# Binding CheW with a nanobody

Target, the gammaproteobacterial chemotaxis protein CheW: MNSNAAQKIDVDLQSEQGVDQYLTFYLAGEEYGINILKVQEIRGWSEATPMPNTPESILGVINLRGTVVPIVELRSHFNLPDAPRGPTTVIIVVKAEEKNGNQRTMGMVVDAVSEVHNIAATDIQPAPQVGDAEDQPAIAGLATMEEHMIIILDVDDLMINRVLGMADEEPTI

Starting nanobody: QLQLVESGGGLVQAGGSMRLSCAASRNIESLLVGWHRQAPGKQRELVAKILFASISYADSVKGRFTISRDNTKNTVYLQMNSLKVEDTAVYYCAALDFSEKTLYWGQGTQVTVSS

The site combines CheW's strands, including V39–G44 and V113–V116 with their immediate surroundings, helical residues I36 and L37, and an N-terminal loop. The nanobody meets it mainly through its CDR2 and CDR3 loops. Numbering runs sequentially along each chain, without an antibody scheme.

All structures and binding outcomes here are computed predictions, not measurements. Each trial mutates the parent sequence, meaning the best nanobody so far.

## CDR2 and the CDR3 contact with the helix

Problem 1. Nanobody L51 rests against CheW V113. What does L51K do?

Solution. The variant is predicted to bind far more weakly, so the parent sequence stays. No reliable bound structure emerges. A charged side chain probably suits this nonpolar contact poorly.

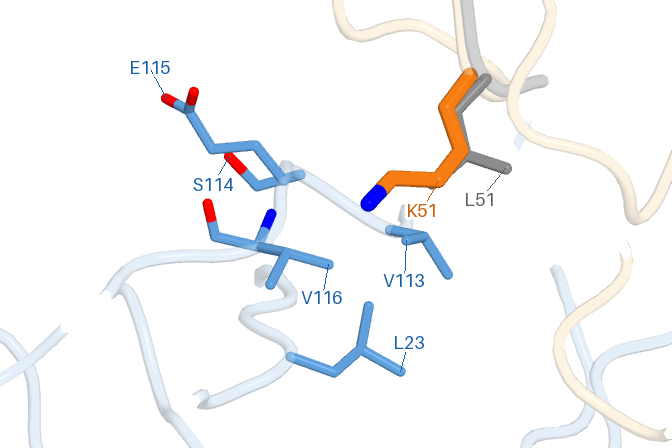
L51K near CheW V113–V116, with the old side chain gray, the new one orange and target residues blue. Here and below, any dashes link polar atoms that lie close in one sampled model; the text goes by what most predictions agree on, which may be fewer bonds.

Problem 2. Nanobody K101 touches CheW L37 and hydrogen-bonds to the backbones of I9 and V39. How does K101W fare?

Solution. It comes out far behind in the prediction and is dropped. Its placement is uncertain, but a rigid indole may be unable to reproduce lysine's bond to V39.

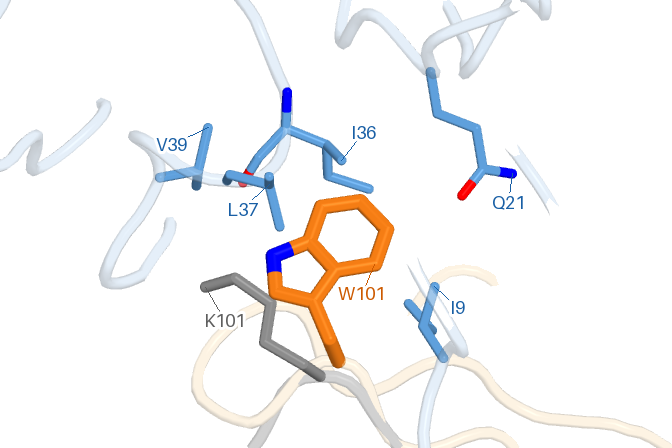
K101W, overlaid on the earlier design's pose, near CheW I9, L37 and V39.

Problem 3. Nanobody S56 grazes CheW E115, while K101 contacts the target's I9, L37 and V39. What follows from S56Y/K101Y?

Solution. Predicted binding is much weaker, and neither mutation is kept. With no dependable complex, the cause is unclear. Losing K101 would fit the previous trial, though S56Y may contribute.

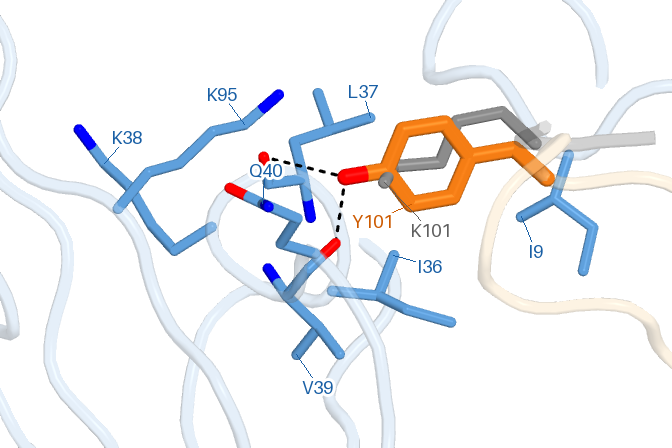
K101Y with CheW I9 and I36–Q40.

## The hydrophobic patch and E115

Problem 4. Nanobody K49 forms a salt bridge with CheW E115, and F98 nestles among the target's L23, I36, V39, I42 and V116. What about K49Y/F98I?

Solution. The pair falls far behind the parent sequence in the prediction, without a trustworthy bound arrangement. Tyrosine lacks lysine's charge and isoleucine fills less space than phenylalanine, so either could be responsible.

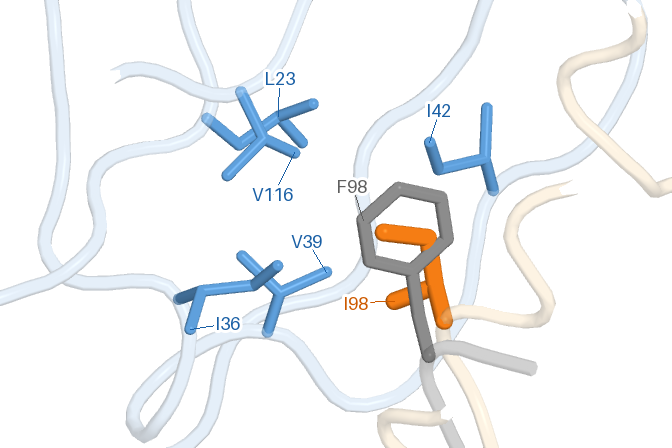
F98I among CheW L23, I36, V39, I42 and V116.

Problem 5. Nanobody L32 lies against CheW V116, and T102 against the target's A6 and K8. How does L32K/T102R compare?

Solution. It is predicted to bind more weakly and is set aside. K32 forms a salt bridge with E115, but R102 brings positive charge beside K8. Nanobody A53 and S99 gain contacts, while F98 loses CheW V39. Repulsion or lost nonpolar packing may outweigh the additions.

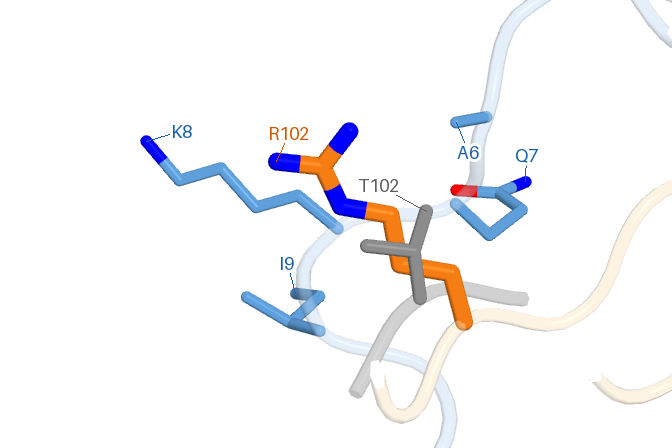
T102R beside CheW A6–I9.

Problem 6. Nanobody L96 leans on CheW I9. What is the effect of L96V?

Solution. Modeled binding weakens sharply, and leucine stays. Valine hardly reaches I9, although nanobody K49 gains a bond to the CheW S114 backbone and nanobody A53 meets CheW P87. The shorter side chain probably leaves a gap.

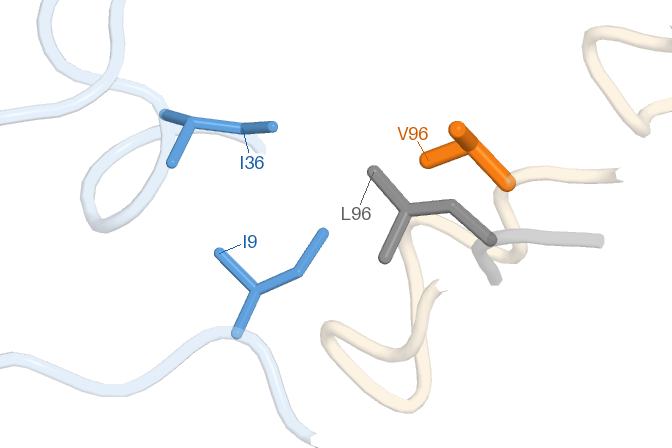
L96V with CheW I9 and I36.

Problem 7. Nanobody S54 touches CheW S114 and hydrogen-bonds to its backbone; K101 meets the target's I9, L37 and V39. Where does S54H/K101Y land?

Solution. It lands far behind in the prediction and is discarded. No convincing complex forms in the model. K101 replacement is again a suspect, but histidine could also crowd S114.

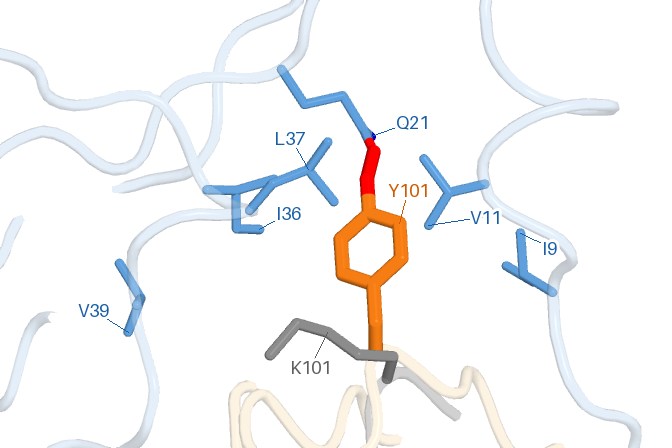
K101Y near CheW I9, I36, L37 and V39.

Problem 8. Nanobody F98 occupies the patch around CheW I36, I42 and V116. What happens with F98Q?

Solution. This variant is predicted to bind much more weakly, so F98 remains. Its binding geometry is unresolved, but a polar amide is probably a poor substitute for an aromatic ring among aliphatic side chains.

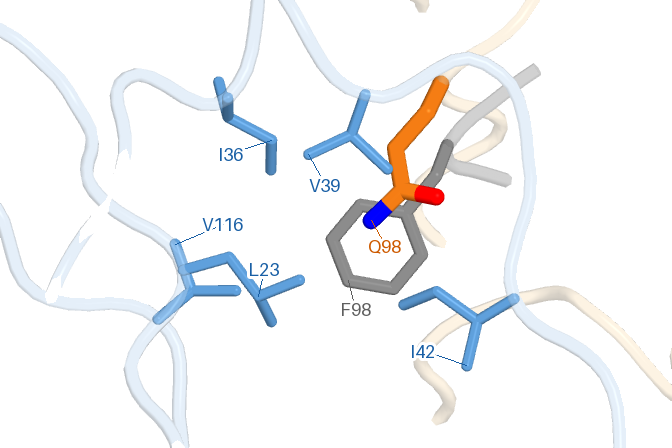
F98Q amid CheW L23, I36, V39, I42 and V116.

## The N-terminal loop and neighboring strands

Problem 9. Nanobody S54 bonds to the CheW S114 backbone, and L103 pairs backbone to backbone with CheW Q7. What does S54G/L103T do?

Solution. It is predicted to bind more tightly and becomes the parent sequence. G54 only brushes CheW V113 and S114, while T103 keeps the Q7 bond. Nanobody K49 gains a hydrogen bond to the target's V116 backbone, and framework W105 meets Q7. The loops may settle more comfortably, but neither mutation can be credited alone.

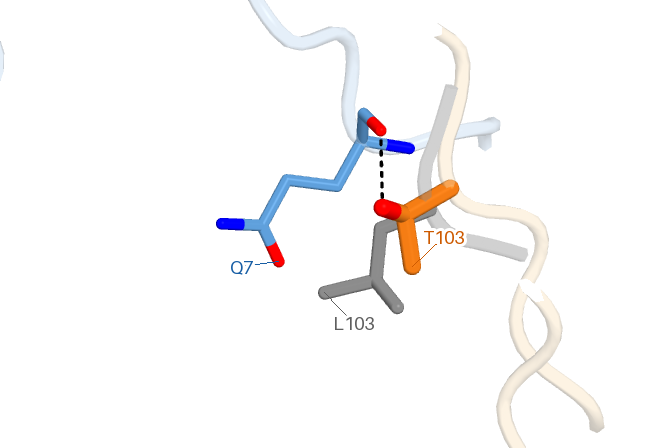
L103T beside CheW Q7.

Problem 10. Nanobody S30, in CDR1, has only glancing contact with CheW I42. How does S30G fare?

Solution. It comes out ahead in the prediction and is carried forward. G30 still just skims I42, while the nanobody shifts and its Y104 and W105 lose contact with CheW A6 and Q7, respectively. These contacts do not explain the gain; added backbone freedom is one possibility.

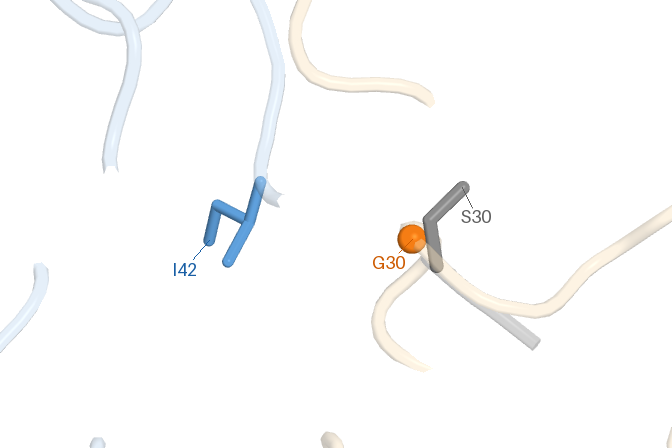
S30G near CheW I42.

Problem 11. Nanobody K49 now engages CheW E115 and the V116 backbone, and K101 engages the target's L37 and V39 backbone. What results from K49F/K101F?

Solution. Far weaker binding is predicted, and both lysines stay. The variant cannot be placed reliably. Phenylalanine side chains form neither salt bridges nor conventional hydrogen bonds, which could matter at either position.

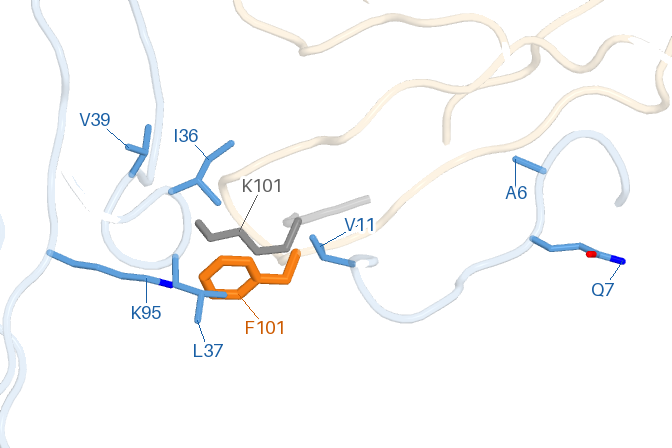
K101F with CheW I36, L37 and V39.

Problem 12. Nanobody F52 covers CheW I42, R43, V90 and V113, and F98 covers the target's I36, V39, I42 and V116. How does F52I/F98Y compare?

Solution. It trails the parent sequence by a wide margin in the prediction and yields no settled complex. Isoleucine may cover too little surface, or tyrosine's hydroxyl may be buried without a partner.

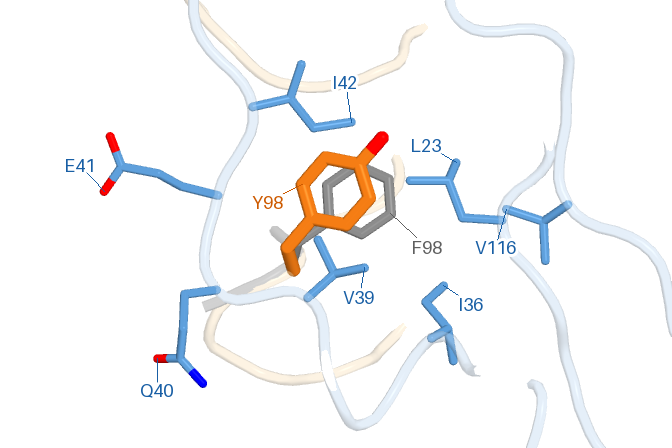
F98Y among CheW I36, V39, I42 and V116.

## The interface rim and the strand face

Problem 13. Nanobody L31 has no persistent target contact, and S56 lightly brushes CheW E115. What does L31D/S56T do?

Solution. The pair is predicted to bind more tightly, and both mutations enter the parent sequence. D31 makes no lasting contact, and T56 remains marginal at E115. The nanobody repositions, bringing its W105 against CheW I9, so the benefit may be indirect.

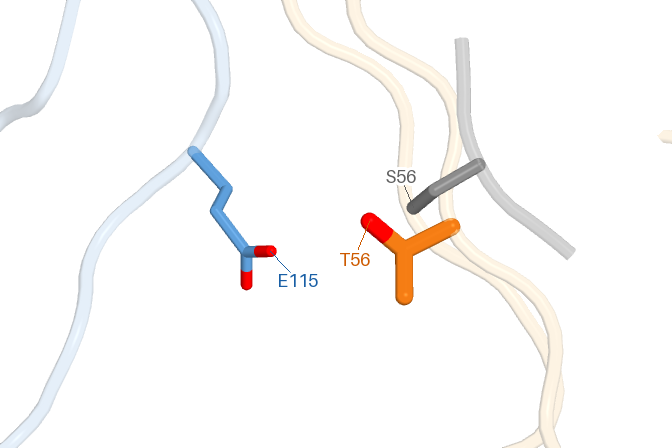
S56T beside CheW E115.

Problem 14. Nanobody L96 now only grazes CheW V116, and T103 skims the target's Q7–D12. What about L96W/T103V?

Solution. It comes out behind in the prediction and is not kept. W96 reaches CheW I36 and V103 meets CheW K8, but the nanobody shifts. Its T56 gains a hydrogen bond to CheW E115, while K49 loses its salt bridge there and F52 leaves CheW V113. The new packing seems to displace more useful contacts.

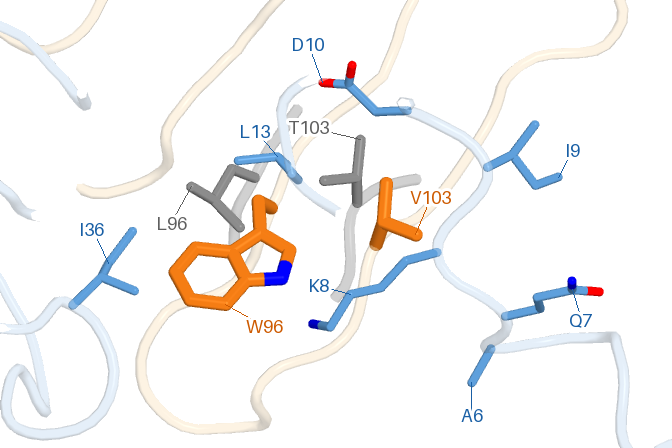
L96W/T103V with CheW A6–D10 and I36.

Problem 15. Nanobody T56 sits at the fringe of CheW E115. What does the reversion T56S do?

Solution. Predicted binding is essentially unchanged, and the parent sequence retains T56. Serine makes the same faint contact. This suggests that L31D supplies the gain in trial 13, although no direct contact explains it.

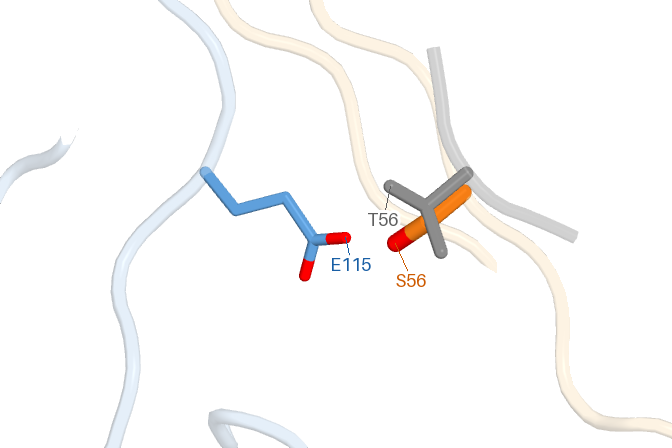
T56S next to CheW E115.

Problem 16. Nanobody F52 spans CheW I42, R43, G44, V90 and V113, while G54 scarcely meets the target's V113 and S114. How does F52E/G54V fare?

Solution. It is predicted to bind far more weakly and is dropped. E52 retains only R43 and V90, and nanobody K49 loses its bond to the CheW V116 backbone. V54 contacts CheW T88 and V113, and nanobody L96 and F98 add packing. Replacing a broad ring with a charge is a plausible cost, though the two mutations are not tested separately.

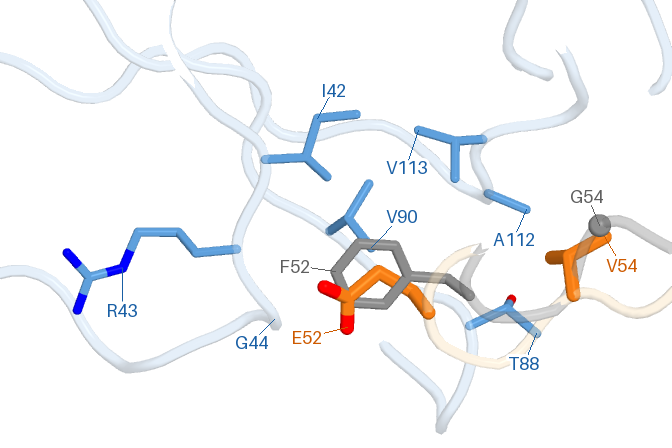
F52E/G54V near CheW I42–G44, T88, V90 and V113.

## The whole interface

The best design carries S30G/L31D/S54G/S56T/L103T and is predicted to bind far more tightly than the starting nanobody.

Final sequence: QLQLVESGGGLVQAGGSMRLSCAASRNIEGDLVGWHRQAPGKQRELVAKILFAGITYADSVKGRFTISRDNTKNTVYLQMNSLKVEDTAVYYCAALDFSEKTTYWGQGTQVTVSS

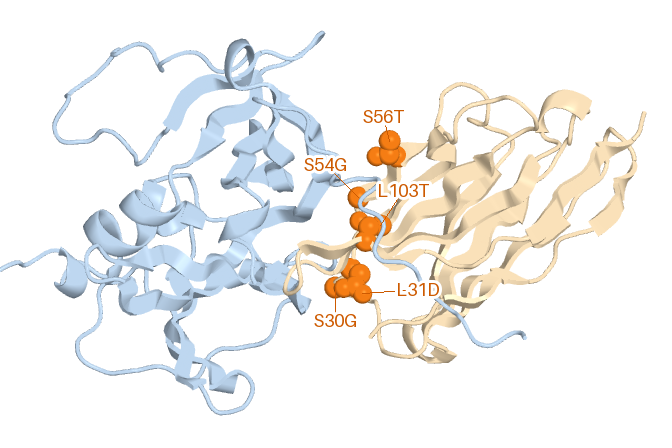
The final complex, with CheW pale blue, the nanobody pale orange and side chains that differ from the start as orange spheres.

The predictions favor phenylalanine at nanobody positions 52 and 98, covering CheW's strand face and hydrophobic patch, with leucines at 32, 51 and 96 in support. They also favor lysine at 49, paired with CheW E115, and at 101, reaching past CheW L37 to the V39 backbone. Single mutations support the choices at 51, 96, 98 and 101; the others rest on contacts and paired mutations.

Predicted gains come from peripheral nanobody positions: glycine at 30, probably aspartate at 31, and glycine at 54 together with threonine at 103. Position 56 accepts serine or threonine. The changes to avoid are polar or charged groups in the nonpolar contacts, a shortened L96, aromatic replacements for the two lysines, and possibly positive charge beside CheW K8.